The target is a phosphotransferase from Desulfovibrionaceae.

Target sequence: MATLDEKIAELNRKYAAALGGRVAEIEAHLKAYESGGTANDLEKLYKAAHAVAGSARTFGLPEVTLKAKELELAARDYSDTKILHEKLSALKDCISS

Starting antibody Fv, with heavy (HC) and light (LC) chains each numbered sequentially: VH: EVQLVQSGAEVKKPGSSVKVSCKASGGTDRRYYISWVRQAPGQGLEWMGVIYPLNGRLNYAQKFQGRVTITADESTSTAYMELSSLRSEDTAVYYCARLDVRFSGGDGSYYWGQGTLVTVSS VL: NFMLTQPHSVSESPGKTVTISCTRSSGKMKLKSAQWYQQRPGSAPTTVIYDSSKRPSGVPDRFSGSIDSSSNSASLTISGLKTEDEADYYCQSYNYARLLMVFGGGTKLTVL

All structures and binding outcomes here are computational estimates, and none has been measured.

Step 1. What do HC Tyr52Trp, HC Phe103Asn and LC Tyr96His do together? HC Tyr52 touches target Asp77 and Tyr78, and HC Phe103 lies among target Leu42, Glu43, Tyr46, Arg76 and Tyr78. LC Tyr96 covers target Tyr33, Gly37, Thr38, Ala39 and Tyr78.

Prediction: The variant ranks far worse than the starting design, which remains the incumbent, or best design so far. It cannot be placed reliably on the target. Disturbing three aromatic rings around target Tyr78 probably undoes the packing, though no single mutation can be blamed.

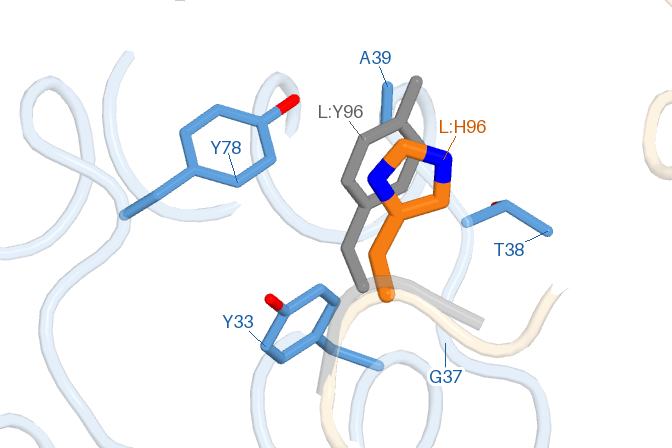
LC Tyr96His, with the old side chain gray, the new one orange, and target Tyr33, Gly37, Thr38, Ala39 and Tyr78 blue. Each close-up shows one of several predicted models, with close polar atoms joined by dashes; the description keeps to bonds found in a majority of the models.

Step 2. How does LC Tyr96Glu fare? Besides packing between target Tyr33 and Tyr78, the tyrosine forms a backbone-to-backbone hydrogen bond with target Gly37.

Prediction: The mutation is predicted to be damaging. Glutamate keeps that bond, adds one to the target Ala39 backbone and still meets target Tyr78, but stops packing against target Tyr33, Gly37 and Thr38. Elsewhere, LC Lys30 gains a hydrogen bond and HC Gly105 loses one. A carboxylate seems a poor substitute for the ring's broad surface.

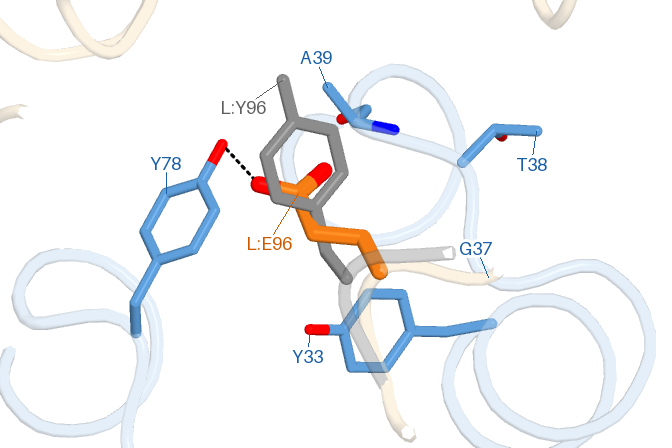
LC Tyr96Glu among target Tyr33, Gly37, Ala39 and Tyr78.

Step 3. What follows from HC Asn55His with LC Asn95Gly? The HC asparagine hydrogen-bonds to the target Asp77 backbone, while the LC asparagine grazes target Gly36 and Gly37.

Prediction: The pair is far inferior by the score and yields no dependable binding geometry. Histidine may fit poorly, or glycine may loosen the third LC loop; this step cannot separate the two.

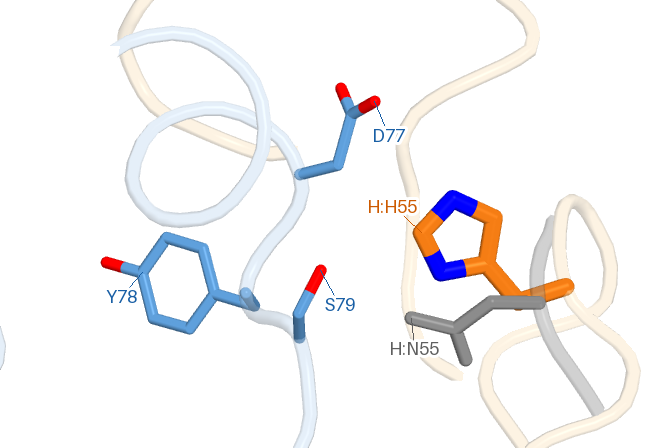
HC Asn55His, overlaid on the earlier design's pose, near target Asp77, Tyr78 and Ser79.

Step 4. What about LC Lys32Pro with LC Ser33Asn? In this first LC loop, the lysine has no lasting target contact and the serine just reaches target Thr38.

Prediction: The pair ranks better and becomes the incumbent. LC Pro32 rests against target Thr38, while LC Asn33 makes no regular contact. LC Lys30 gives up its contact with that threonine and its salt bridge to target Asp41. Proline may steady the loop while supplying nonpolar surface, but its share of the gain is not isolated.

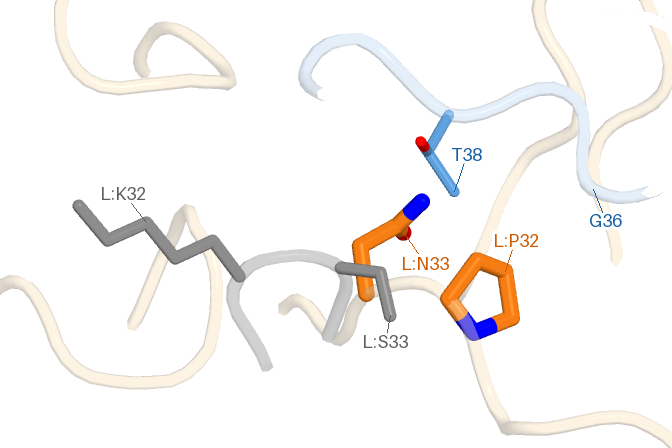
LC Lys32Pro and Ser33Asn near target Gly36 and Thr38, with the old binder overlaid on the new pose.

Step 5. What does LC Asn95Gly do alone? In the incumbent, this asparagine lies against target Gly37.

Prediction: It is predicted to destabilize the complex severely, leaving no trustworthy pose. This mutation could therefore suffice to explain step 3. The asparagine may shape the loop that presents LC Tyr96 and Ala97 to the target.

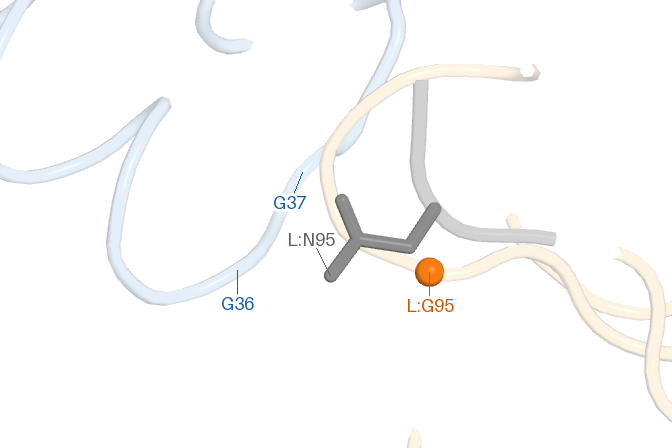
LC Asn95Gly, overlaid on the earlier design's pose, beside target Gly36 and Gly37.

Step 6. How do HC Tyr33Ala and LC Ala97Leu fare? HC Tyr33 leans on target Tyr78. LC Ala97 sits against target Tyr33 and hydrogen-bonds to it through its own backbone.

Prediction: The variant ranks far worse, and its placement is uncertain. Removing the HC ring may leave a gap beside target Tyr78, and leucine may be too large for the alanine's space.

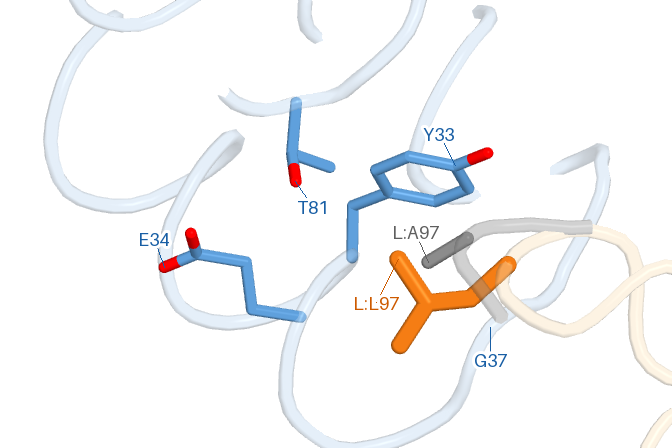
LC Ala97Leu with target Tyr33, Glu34, Gly37 and Thr81.

Step 7. What happens with LC Asn95Tyr, which puts a ring where asparagine meets target Gly37?

Prediction: The mutation is predicted to be very damaging. The tyrosine meets target Gly36 instead, and the backbone hydrogen bonds from LC Tyr96 to target Gly37 and from LC Ala97 to target Tyr33 disappear. Since glycine also fares badly, the loop seems to need asparagine's particular size and polarity.

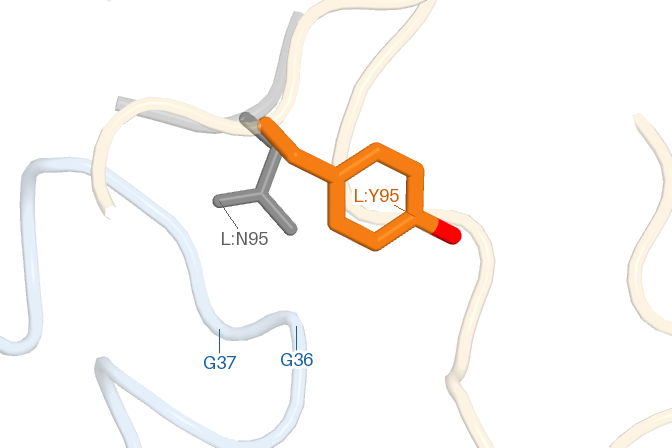
LC Asn95Tyr beside target Gly36 and Gly37.

Step 8. What comes of HC Tyr52Asp, LC Tyr96Phe and LC Arg98Gln? HC Tyr52 hydrogen-bonds to the target Asp77 backbone, LC Tyr96 contacts target Tyr33, Thr38, Ala39 and Tyr78, and LC Arg98 brushes target Glu34.

Prediction: The combination is inferior by the score. HC Asp52 and LC Gln98 make no persistent contact, and LC Phe96 retains only the backbone bond to target Gly37. Aspartate is probably too short and may be repelled by target Asp77, although the lost LC packing could matter as much.

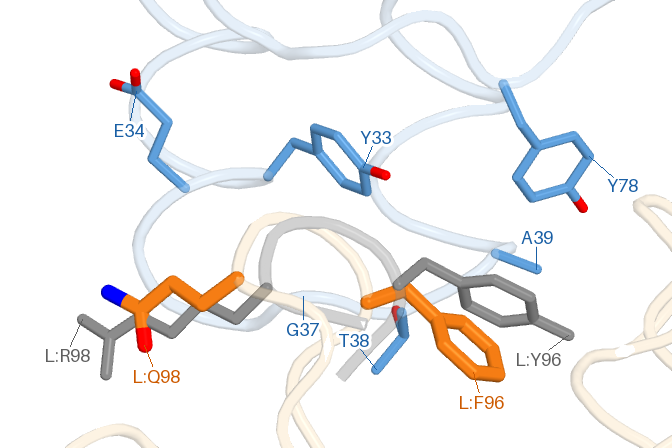
LC Tyr96Phe and Arg98Gln near target Tyr33, Glu34, Gly37 and Tyr78.

Step 9. What do LC Met29His, Tyr96Asn and Ala97Thr do? The methionine skims target Ser35, the tyrosine spans target Tyr33, Thr38, Ala39 and Tyr78, and the alanine adjoins target Tyr33.

Prediction: They rank worse. LC His29 has no stable contact. LC Asn96 and Thr97 both hydrogen-bond to target Tyr33, but the asparagine packs only against target Tyr78 and lacks the bond to target Gly37. As in step 2, new polar contacts apparently fail to replace the ring.

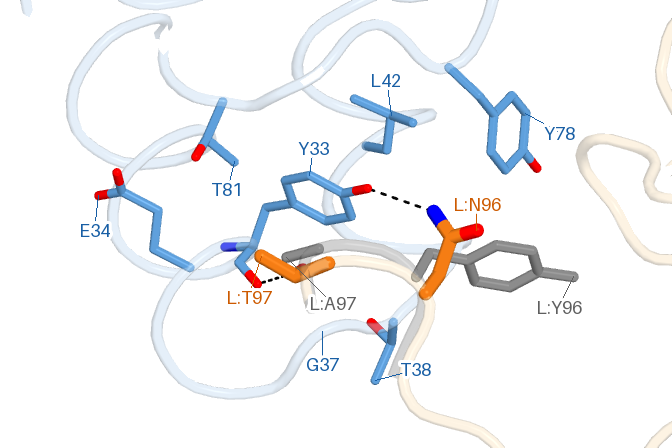
LC Tyr96Asn and Ala97Thr near target Tyr33, Gly37, Thr38 and Tyr78.

Step 10. How does HC Tyr33Phe fare, removing the hydroxyl from a ring that touches target Tyr78?

Prediction: It is predicted to be advantageous and is carried forward. Phenylalanine keeps the same contact, so the contacts alone do not explain the gain. The hydroxyl may be costly to bury without a hydrogen-bond partner.

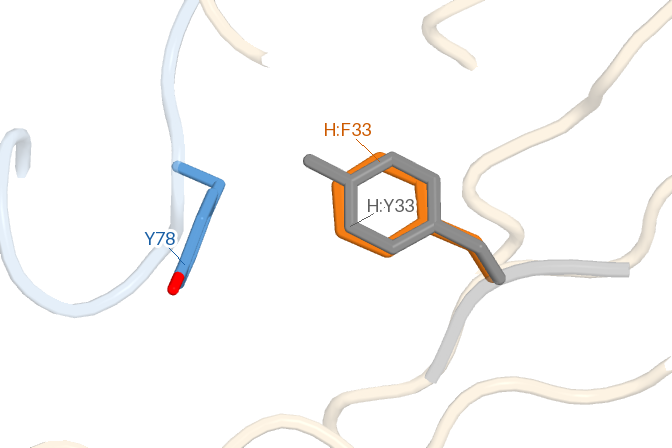
HC Tyr33Phe beside target Tyr78.

Step 11. What about HC Arg31Trp, Ser104His and Gly106Asn? The arginine lies against target Arg76, another positive charge, while the other two have no regular target contact.

Prediction: The set is predicted to be tolerated, ranking about level, and the incumbent stays. HC Trp31 packs against target Arg76 and hydrogen-bonds to target Asp77. HC His104 grazes target Tyr46, HC Asn106 stays unengaged, and LC Arg98 bonds to the target Glu34 backbone. Removing the like charge looks helpful, yet the combination brings no net gain.

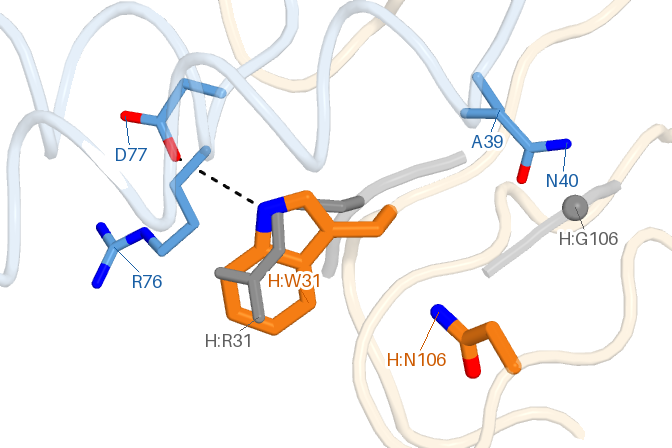
HC Arg31Trp and Gly106Asn with target Ala39, Asn40, Arg76 and Asp77.

Step 12. What follows from HC Arg57Ser, HC Ser104Ala and LC Ala97Leu? The arginine hydrogen-bonds to the target Tyr78 backbone, lies along target Ser79 and forms a salt bridge with target Asp80. The serine is unengaged, and the alanine touches target Tyr33.

Prediction: They are predicted to destabilize the complex greatly, and no reliable pose emerges. Serine lacks arginine's reach and charge, but LC Leu97 also appears in step 6, so either could be responsible.

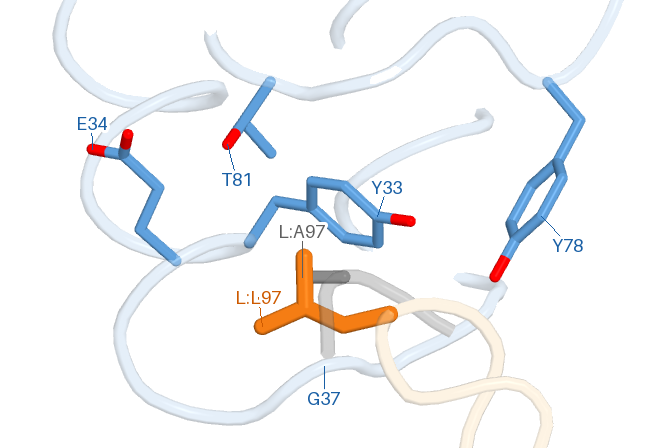
LC Ala97Leu near target Tyr33, Glu34, Tyr78 and Thr81.

Step 13. What does LC Met29Glu do, where the methionine now has no lasting target contact?

Prediction: It ranks worse. Glutamate makes no lasting contact either, and the HC Ser104 backbone gains a hydrogen bond to target Glu43, so the contacts do not explain the loss. Methionine may support the first LC loop from within.

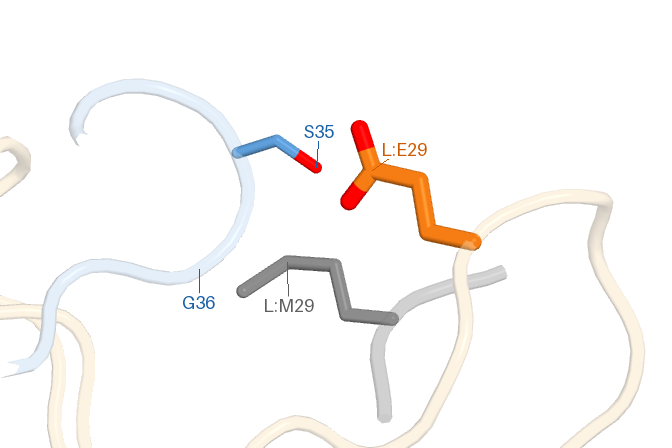
LC Met29Glu near target Ser35 and Gly36.

Step 14. How do HC Tyr110Gly, LC Ser52Asp and LC Tyr94Ile fare? Of these, only LC Tyr94 reaches the target, lightly, at its Gly37.

Prediction: The variant is superior by the score and becomes the incumbent. LC Ile94 keeps the faint contact, and the other two remain unengaged. The contacts offer no explanation, though an indirect effect on loop shape is possible.

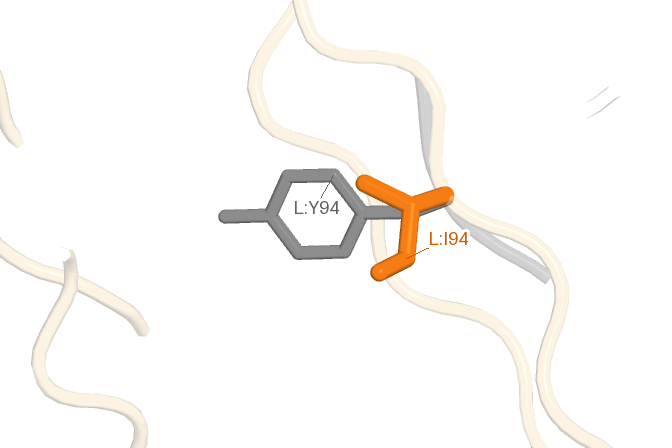
LC Tyr94Ile, with no target residue near enough to draw.

Step 15. What happens with HC Asp29Phe and HC Leu54Phe? The aspartate has no regular target partner, and the leucine rests on target Asp77.

Prediction: The pair ranks about the same and is not carried forward. HC Phe54 keeps the leucine's contact, and HC Phe29 finds none. HC Tyr52 stops packing against target Asp77, and HC Phe103 against target Leu42 and Ala75. The extra aromatic surface seems to find nothing new to cover.

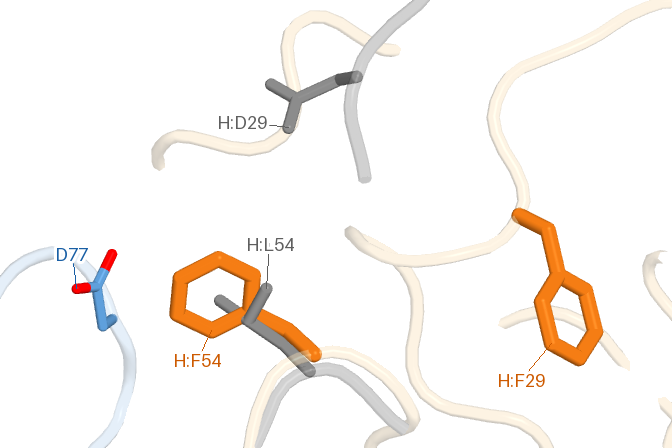
HC Leu54Phe and Asp29Phe with target Asp77.

Step 16. What do HC Tyr52Lys, HC Arg57His and LC Pro32Asn do? The tyrosine and arginine engage the target from Asp77 to Asp80, while the proline now only brushes target Thr38.

Prediction: They are predicted to be very damaging. HC Lys52 preserves the tyrosine's contacts, and LC Asn32 skims target Ala39 and Asn40. HC His57 still touches target Asp80 but loses the salt bridge and the bond to the target Tyr78 backbone. That loss is a plausible cause, though it is not tested alone.

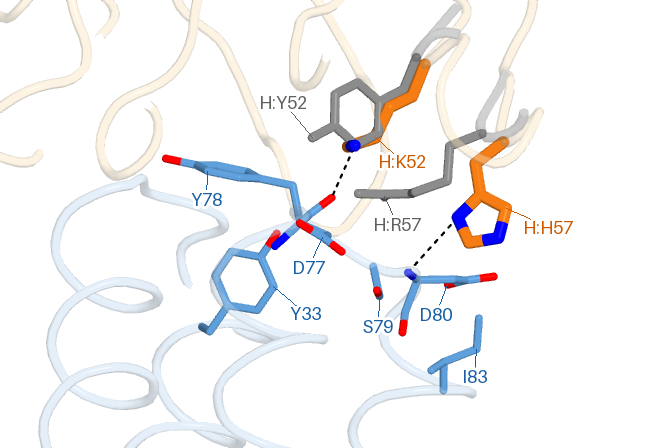
HC Arg57His and Tyr52Lys near target Asp77, Tyr78, Ser79 and Asp80.

Step 17. What about HC Tyr52Arg with LC Asn95Tyr? The tyrosine covers target Asp77 and Tyr78, and the asparagine lightly meets target Gly36 and Gly37.

Prediction: The pair ranks far worse. HC Arg52 still bonds to the target Asp77 backbone but leaves target Tyr78, and HC Leu54 and Phe103 lose some packing. LC Tyr95 keeps the light contacts, yet step 7 suggests it could account for the drop by itself.

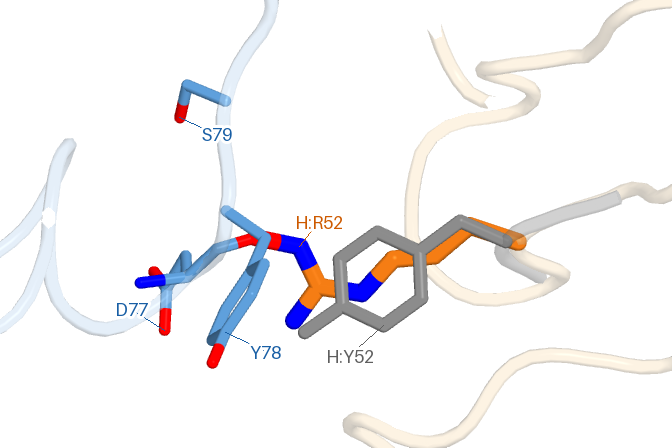
HC Tyr52Arg beside target Asp77, Tyr78 and Ser79.

Step 18. How do HC Phe33Asn and LC Pro32Arg fare? The phenylalanine lies against target Tyr78, and the proline grazes target Thr38.

Prediction: The pair is far inferior by the score and cannot be positioned with confidence. As in step 6, losing the ring at HC 33 is a likely factor, but the accompanying mutation may also contribute.

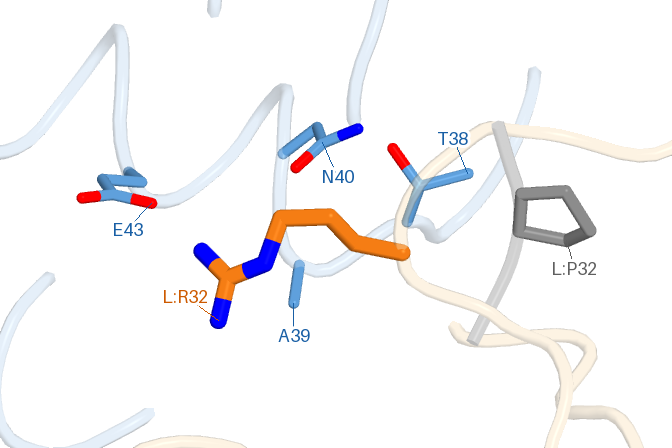
LC Pro32Arg, overlaid on the earlier design's pose, near target Thr38, Ala39, Asn40 and Glu43.

The best design overall is the incumbent from step 14, which ranks far better than the start and has a confidently predicted interface. It carries HC Tyr33Phe and Tyr110Gly, with LC Lys32Pro, Ser33Asn, Ser52Asp and Tyr94Ile.

Final sequence: VH: EVQLVQSGAEVKKPGSSVKVSCKASGGTDRRYFISWVRQAPGQGLEWMGVIYPLNGRLNYAQKFQGRVTITADESTSTAYMELSSLRSEDTAVYYCARLDVRFSGGDGSGYWGQGTLVTVSS VL: NFMLTQPHSVSESPGKTVTISCTRSSGKMKLPNAQWYQQRPGSAPTTVIYDDSKRPSGVPDRFSGSIDSSSNSASLTISGLKTEDEADYYCQSINYARLLMVFGGGTKLTVL

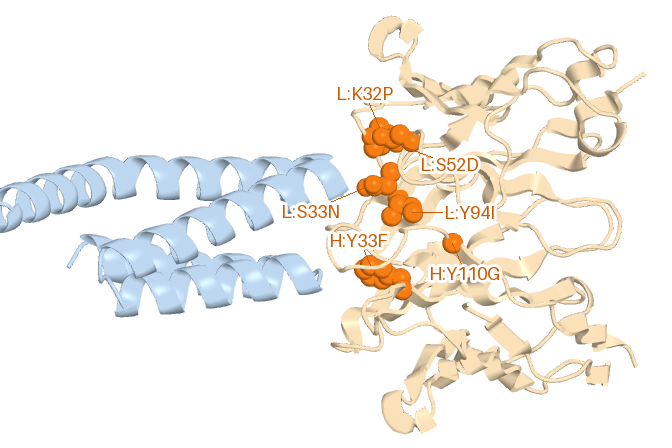
The whole final complex, with the target pale blue, the binder pale orange and side chains that differ from the start as orange spheres.

What does this target want from a binder? The predictions favor aromatic rings around target Tyr78: phenylalanine over tyrosine at HC 33, tyrosine at LC 96 and, on evidence from combined mutations only, HC Tyr52 and Phe103. They favor asparagine at LC 95 and probably a small residue at LC 97, preserving that loop's backbone hydrogen bonds to target Tyr33 and Gly37. Long, positive side chains meet the target's acids in the final model, HC Arg57 pairing with target Asp80 and the never-mutated HC Arg102 with target Glu43. Proline at LC 32 also appears worth keeping.

The predictions disfavor trading these rings for small or charged side chains, placing glycine or tyrosine at LC 95, and placing glutamate at LC 29. Less certainly, they argue against leucine at LC 97 and shorter residues at HC 57.